# Mutating a minibinder against Aspergillus tanneri cutinase

The target was cutinase from Aspergillus tanneri.

Target sequence: MHLLIPPLPFLISALAAQDPCPAGPHIITVRETSASPNEGLVRQLADLAQYALPGSDIHDIEYPATAIGPIYFTSEAEGVKNTTLAIKSFTSQCPKTDIVLLGYSQGAQVVGDVLCGTSELLFSKTDPLPWEFGKQVKAAILMGDVSHVPDAPYAVGNSTNEGWFPRLENTECKPYTNILRSYCDADDRFYSEDKFLIY

Starting binder sequence: MSERRRRRRRILDREREEFLRDPGGEDGEYFLRYMAAVSRYARVLEDDEERRRLLEEAERVLERAVRRGGPEYSEIIDTLRRIRR

Structure prediction before any mutation:
């Protein structure tokens, strides 16, 4: 290579290695409460997804992921803001690359609120992610969504349970209904209604 | 009122009482449980006036919790006031 360095094939190889866009899907993760950055249950799911999706990468959203009383509301809102900004930034840089969103517990609420809009009582209201950015989101997985509503068309598992802070608007999550899958029973003990509502 | 609404009212009343016994208890878990009970009850209310009265009740409960040595809830109290408008 170096002796007869074909300048073009070597340069193309070097430029491809520096390509900011992954060859496969861009996986964005939003952590459960108390998980450290790039760790936790959402990271385990992301690692499995990356194994199944050749050329994918993982980007963990920077946000507090805390549930210390009233700070929960500002932590979640910061997650929604930062996830929205990350999607907008990525789609500008990589307009042809698919996005996969993964969220656990508080992180599932964040991902859901980005796509469906934030409408839960006591949370800062936001609109659904605009389609011009969201059209690159090809899958979104919510595990133990704190804002789960019964009979959501995207819900898998026990749809009779509600989250702690059910969404009040756009409960079908238009226009993202078909790319969203919500699994509620993963966190029933802490962020679903079972511990709290059943007597 | 419906069975679901009556059940949620009972849960709300229980969570309010538990929160007021120890407003900062369990690292703020009782606060979050009470807020969750408010949110779920609000969802089964039929009109804006009922929701407004619920939010007024929640505001008064939080103010009482502060007087009993609980954490400062001023940001949440301000949010409850804005939602009522």
């Amino acid at each position: 290579m170096h002796l007869l360095i074909p300048p073009l094939p070597f340069l193309i190889s070097a430029l491809a290695a520096q390509d900011p866009c992954p060859a496969g899907p861009h996986i964005i993760t939003v952590r459960e409460t108390s998980a450290s950055p790039n760790e936790g249950l959402v990271r385990q799911l992301a690692d499995l997804a990356q194994y199944a999706l050749p050329g994918s990468d993982i980007h963990d959203i920077e946000y507090p992921a805390t549930a210390i009383g009233p700070i929960y509301f500002t932590s979640e809102a910061e997650g929604v803001k930062n996830t929205t900004l990350a999607i907008k930034s990525f789609t500008s840089q990589c307009p042809k690359t698919d996005i996969v969103l993964l969220g656990y517990s508080q992180g599932a609420q964040v991902v859901g609120d980005v796509l469906c809009g934030t409408s839960e009582l006591l949370f800062s209201k936001t609109d659904p992610l605009p389609w011009e950015f969201g059209k690159q989101v090809k899958a979104a997985i919510l595990m133990g969504d704190v804002s789960h509503v019964p009979d959501a068309p995207y819900a898998v598992g026990n749809s009779t349970n509600e989250g702690w802070f059910p969404r009040l608007e756009n409960t079908e999550c238009k226009p993202y209904t078909n790319i969203l899958r919500s699994y509620c029973d993963a966190d029933d003990r802490f962020y679903s209604e079972d511990k709290f509502l059943i007597y | 009122m419906s069975e679901r609404r009556r059940r949620r009212r009972r849960i709300l009343d229980r969570e309010r009482e538990e929160f007021l016994r120890d407003p900062g208890g369990e690292d703020g878990e009782y606060f979050l449980r009470y807020m969750a009970a408010v949110s779920r009850y609000a969802r089964v209310l039929e009109d804006d006036e009922e929701r407004r009265r619920l939010l007024e009740e929640a505001e008064r409960v939080l103010e009482r919790a502060v007087r009993r040595g609980g954490p400062e809830y001023s940001e949440i109290i301000d949010t409850l006031r804005r939602i009522r408008r």

All structures and effects described here were predicted by computation, and none was measured.

## 1. I11V/R14H/L32A

We began with the binder's Ile11, which rested against target Phe196, Arg14, which grazed it, and Leu32, which lay across target Ala67, Gly69, Tyr72 and Phe73. The combination was predicted to be deleterious, and the starting design remained the current lead. Val11 shifted to target Leu197, His14 made no lasting contact, and Ala32 reached only target Ile68. Shrinking the leucine probably cost hydrophobic contact, though the other mutations may have contributed.

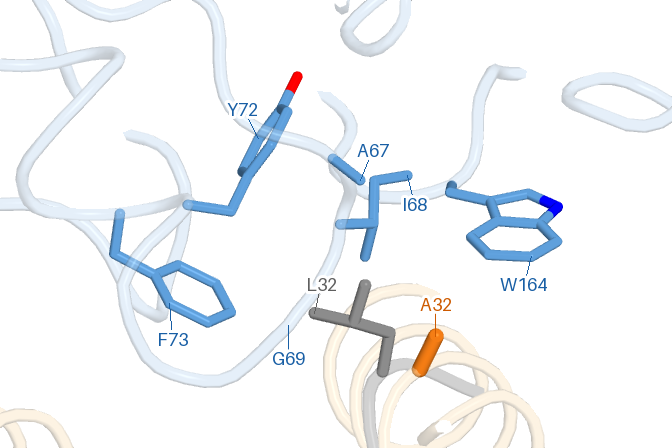
L32A near target Ala67, Ile68, Gly69, Tyr72 and Phe73, with the old side chain gray, the new one orange and target residues blue. Only one of the repeated predictions is pictured each time, with dashes for its possible hydrogen bonds; the description keeps to bonds found in a majority of the models.

## 2. D27G/T79R/I83A

The binder's loop residue Asp27 skimmed target Ala67 through Gly69, while in helix 4, Thr79 touched target Leu122 and Ile83 touched Leu121 and Leu122. These mutations were predicted to be beneficial and gave us a new lead. Arg79 lay along target Leu122 and hydrogen-bonded to its backbone and to Ser124, whereas Gly27 and Ala83 made only glancing contact. Arginine's long stem and polar tip plausibly suited this loop, but its effect was not isolated.

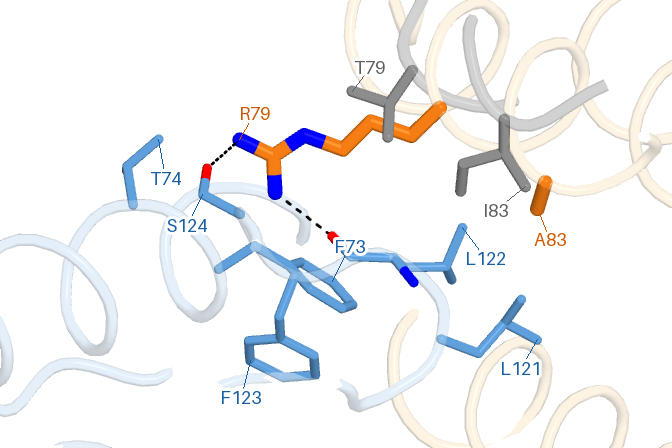
T79R and I83A beside target Leu121, Leu122, Phe123 and Ser124.

## 3. R8L

In the binder's first helix, Arg8 formed salt bridges with target Glu162 and Glu193. Leucine here was predicted to be beneficial, and we carried it forward. Leu8 only brushed Glu162, but binder Arg7 now paired with Glu193, and binder Arg40 traded that partner for a hydrogen bond to the Glu162 backbone. Removing one of several crowded arginines may have let the others settle more favorably.

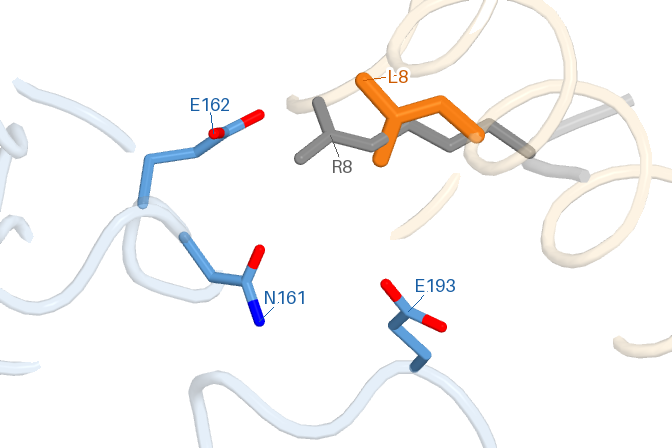
R8L near target Asn161, Glu162 and Glu193.

## 4. E29M

Glu29, in binder helix 2, made faint contact with target Arg189 and Phe196 through Ile198. The change to methionine was predicted to be neutral, so the current lead stood. Met29 leaned against target Trp164, but binder Arg40 lost its bond to the Glu162 backbone. Gains and losses may have cancelled.

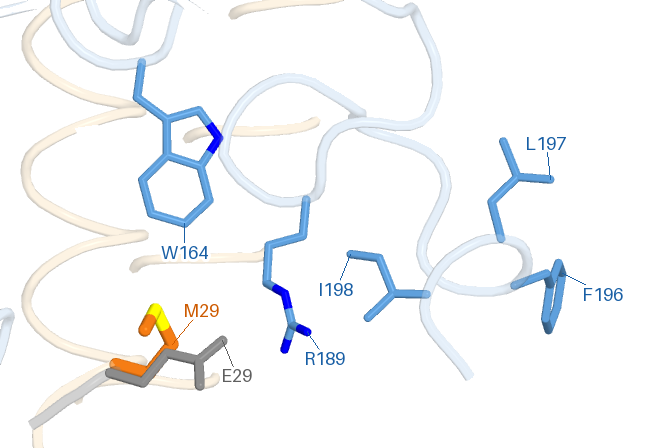
E29M among target Trp164, Arg189, Phe196, Leu197 and Ile198.

## 5. L32Q/R79D/L80M

Binder Leu32 covered the target patch around Tyr72, Arg79 bonded to the backbone of target Leu122, and Leu80 sat against that same leucine. This set was predicted to be strongly deleterious and was dropped. Gln32 kept Tyr72 and reached target Ile198, but left Ala67, Gly69 and Phe73. Asp79 and Met80 still touched Leu122, without the hydrogen bond. A polar amide likely suited the greasy patch poorly, and aspartate could not serve as a donor.

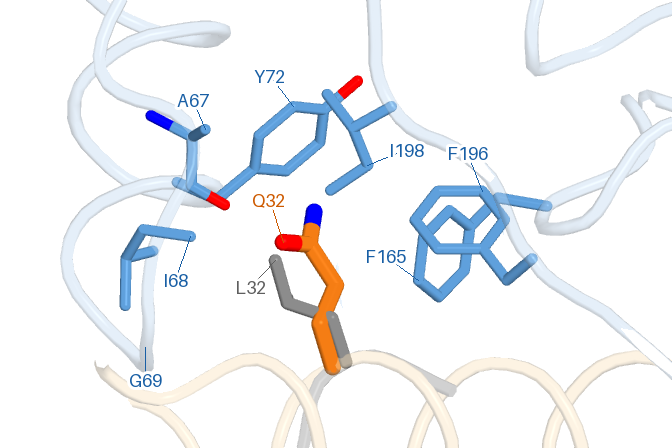
L32Q near target Ala67, Gly69, Tyr72 and Ile198.

## 6. E29L

We returned to binder Glu29 and its light contacts around target Phe196. Leucine was predicted to be neutral and was not kept. It scarcely reached target Trp164, and binder Arg40 again lost its bond to the Glu162 backbone. Neither hydrophobic replacement seemed to offer a net gain at this peripheral position.

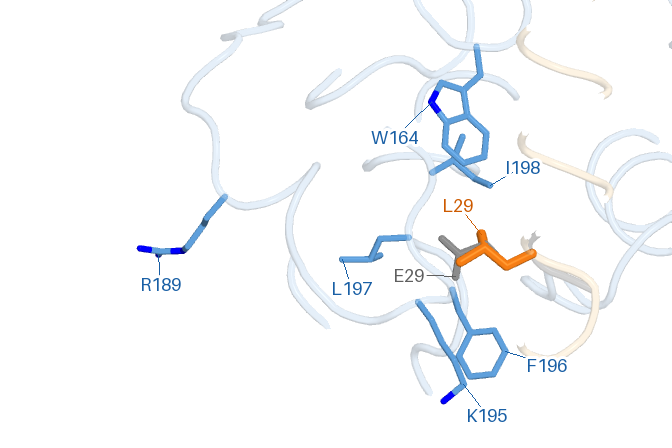
E29L near target Trp164, Arg189 and Phe196.

## 7. R43Y/G70Y

Arg43, in binder helix 2, touched target Val149, Pro166 and Leu168 and paired with Glu162; the binder's loop residue Gly70 had no regular partner. The pair was predicted to be beneficial and became the current lead. Tyr43 gave up the salt bridge but touched all those residues plus Pro150, and binder Ser39 gained a hydrogen bond to the backbone of target Trp164. An aromatic ring likely fitted this proline-rich surface well. Tyr70 made no consistent contact, although an indirect contribution remained possible.

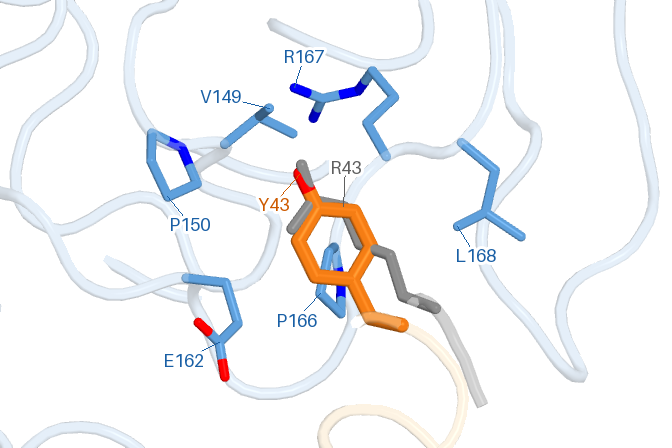
R43Y among target Val149, Pro150, Glu162, Pro166 and Leu168.

## 8. R4D

Near the binder's N-terminus, Arg4 formed a salt bridge with target Glu162. Reversing its charge was predicted to be neutral, leaving the lead unchanged. Asp4 lost touch with the target, but binder Arg7 took over the salt bridge, which suggested that neighboring arginines could cover for each other.

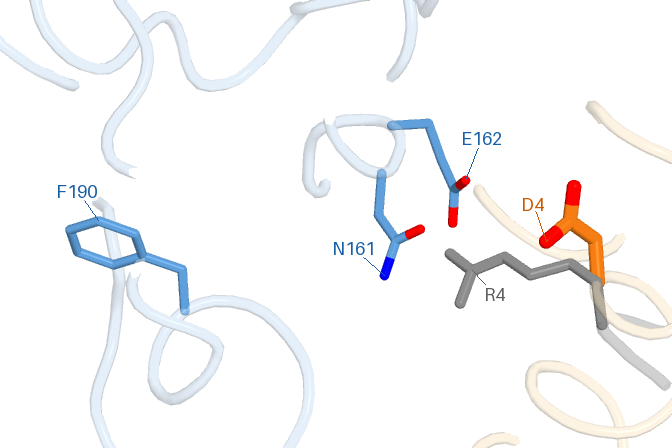
R4D near target Asn161, Glu162 and Phe190.

## 9. E3D/R40A/R79S

Binder Glu3 had no stable contact. Arg40 paired with target Glu162, bonded to the backbones of Glu162 and Gly163, and lay against Trp164, while Arg79 bonded to the Leu122 backbone. Together the mutations were predicted to be deleterious, and we set them aside. Asp3 stayed clear of the target, Ala40 touched only Phe196, and Ser79 met Leu122 without bonding. Losing the arginines' polar anchors was the likeliest cause.

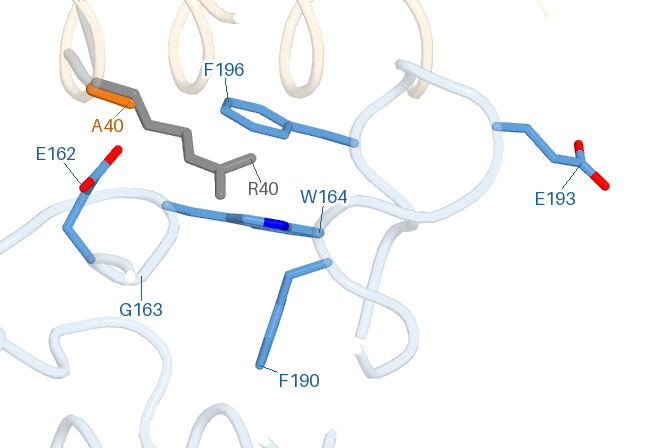
R40A near target Glu162, Gly163, Trp164 and Phe196.

## 10. L8N/L80W

Binder Leu8 grazed target Glu162, and Leu80 rested on target Leu122. The prediction for this pair was deleterious, so the current lead held. Asn8 hydrogen-bonded to Glu162 and Trp80 still met Leu122, but binder Ser39 lost its bond to Trp164 and binder Ile76 left target Pro70. The bulky indole may have displaced its neighbors, though we could not separate the two mutations.

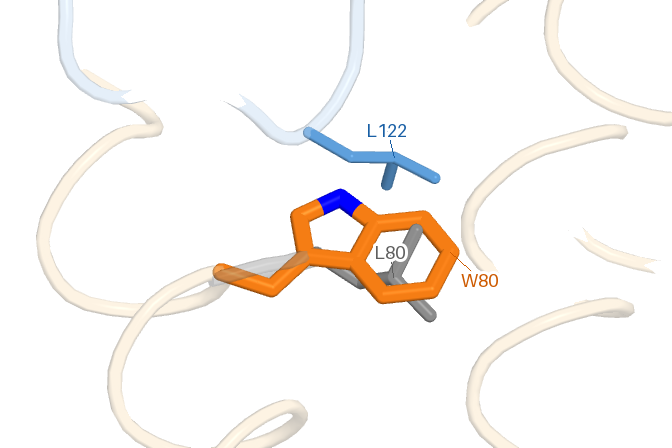
L80W beside target Leu122, with the old binder laid onto the new pose.

## 11. A36H

Ala36, midway along binder helix 2, nestled against target Trp164 and Phe165. Histidine was predicted to be deleterious and was discarded. It kept both contacts and added target Tyr191, so the contacts alone did not explain the result. Perhaps a larger, polar ring was costly to bury against these aromatics.

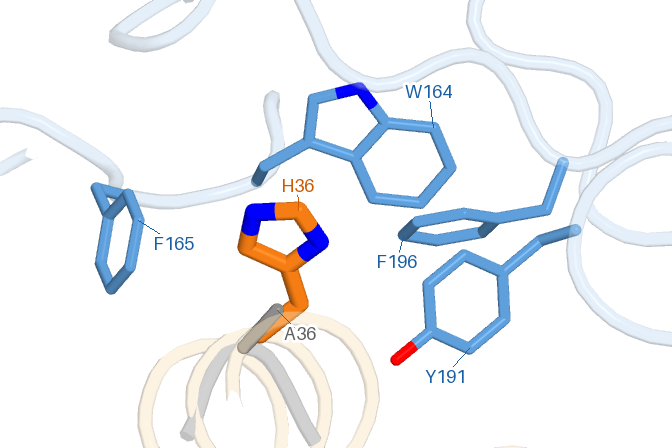
A36H among target Trp164, Phe165, Tyr191 and Phe196.

## 12. M35R/R40Q

Binder Met35 lay against target Leu122 and Phe165, and Arg40 gripped the target loop from Glu162 to Trp164. This trial was predicted to be strongly deleterious, and the lead stayed. Arg35 kept methionine's partners and paired with target Glu120. Gln40 retained the Gly163 backbone bond but lost the salt bridge and backbone bond to Glu162. The new ion pair apparently could not offset a weaker anchor and a charge placed among hydrophobic residues.

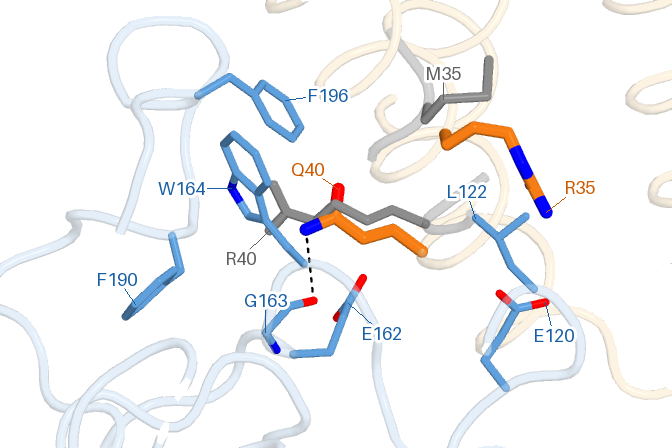
R40Q and M35R near target Glu120, Leu122, Glu162, Gly163 and Trp164.

## 13. R7K/R79I/L80R

In the current lead, Arg7 had no steady partner, while Arg79 and Leu80 both met target Leu122, the arginine bonding to its backbone. The three mutations were predicted to be deleterious and went no further. Lys7 touched target Glu193 and Arg80 stayed against Leu122, but Ile79 only skimmed target Ser124. The backbone bond was gone, and an arginine one position along evidently did not restore it.

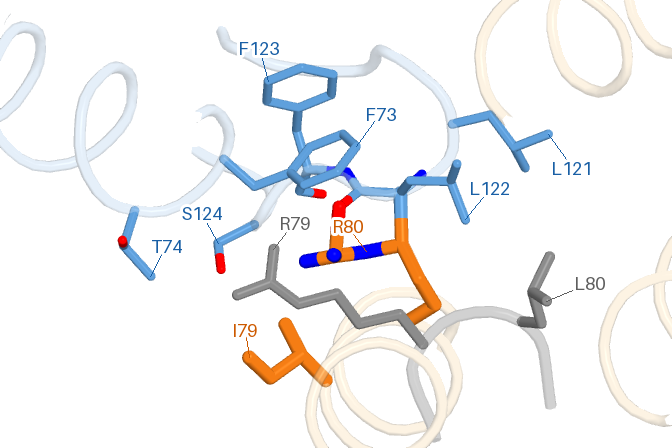
R79I and L80R beside target Leu121, Leu122, Phe123 and Ser124.

## 14. S39I/R40A/R79S

Binder Ser39 sat against target Leu121 and Phe165 and bonded to the Trp164 backbone; Arg40 and Arg79 held the target's Glu162 and Leu122 loops. The combination was predicted to be strongly deleterious and was rejected. No reliable bound arrangement emerged, so new contacts could not be read. Since R40A/R79S had done less damage in trial 9, a branched isoleucine unable to hydrogen-bond probably added to the loss.

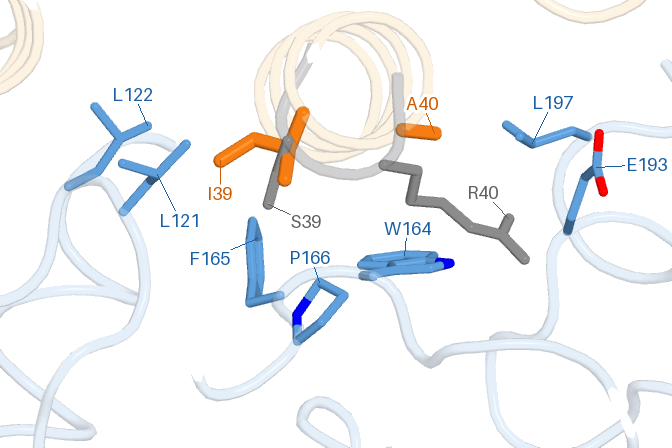
S39I and R40A near target Leu121, Trp164, Phe165 and Pro166.

## 15. L32M/E72F/A83R

Binder Leu32 touched target Ala67, Gly69 and Tyr72, binder Glu72 met target Pro70, and Ala83 brushed target Leu121. The predicted effect was deleterious, and we kept the current lead. Met32 exchanged Ala67 for target Phe73 and Phe165, and Phe72 stayed on Pro70. Arg83 bonded to the backbones of target Ser119 and Glu120 and touched Leu121 and Lys125. These richer contacts left the decline unexplained.

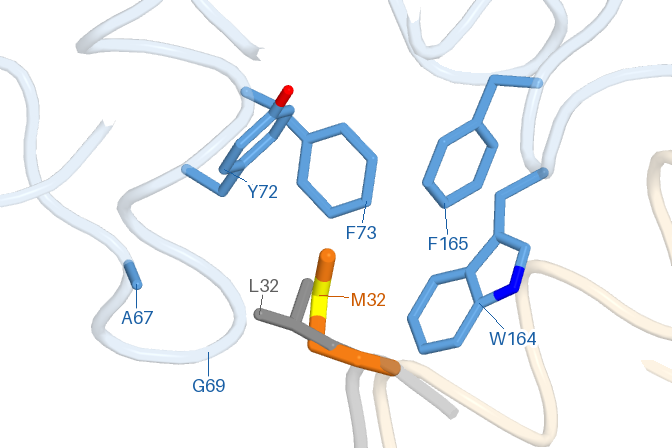
L32M among target Ala67, Gly69, Tyr72, Phe73 and Phe165.

## 16. R33K

Arg33, in binder helix 2, lay against target Trp164. Lysine was predicted to be neutral and was not adopted. It kept the same contact, suggesting that either long, positive side chain could lie along the indole.

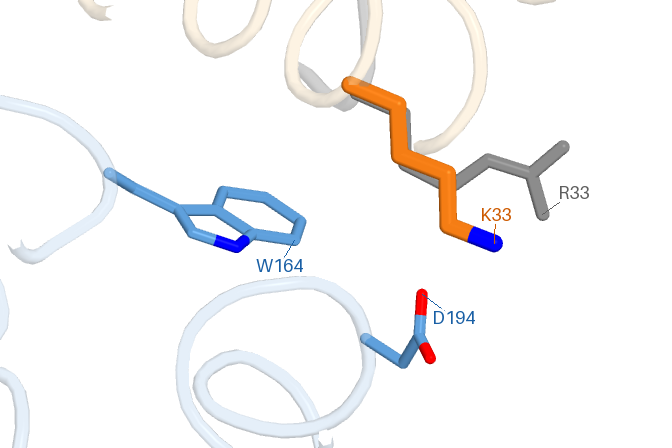
R33K beside target Trp164 and Asp194.

## What the predictions favored

The best design came from trial 7 and carried R8L/D27G/R43Y/G70Y/T79R/I83A. It was predicted to be far better than the start, with a confidently modelled interface.

Final binder sequence: MSERRRRLRRILDREREEFLRDPGGEGGEYFLRYMAAVSRYAYVLEDDEERRRLLEEAERVLERAVRRGYPEYSEIIDRLRRARR

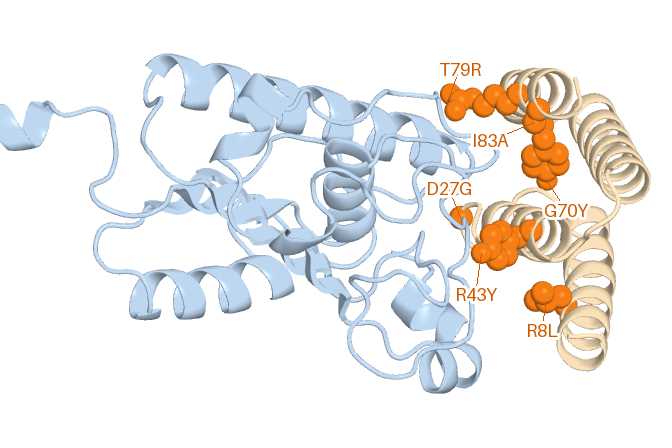
The final complex, with the target pale blue, the binder pale orange and side chains that differ from the start as orange spheres.

The predictions favored a hydrophobic face on binder helices 2 and 4. Phe31, Leu32 and Ile76 covered the target's Ala67 to Phe73 region, while Met35, Ala36 and Leu80 met the surface formed by Leu122, Trp164 and Phe165. Small side chains appeared to suit binder positions 36 and 39, with serine at 39 adding a backbone bond. Around that core, the favored design had Arg40 anchoring the target's Glu162 loop, Arg79 reaching the Leu122 backbone, and an aromatic ring at 43 beside target Pro150 and Pro166.

The changes to avoid were bulk at binder positions 36 and 39, charge at 35, and replacement of Leu32, Arg40, Arg79 or Leu80, though only position 36 was tested alone. Positions 4, 29 and 33 tolerated the substitutions tried, and position 8 did better with leucine than arginine. Extra contacts or salt bridges did not by themselves mean stronger predicted binding.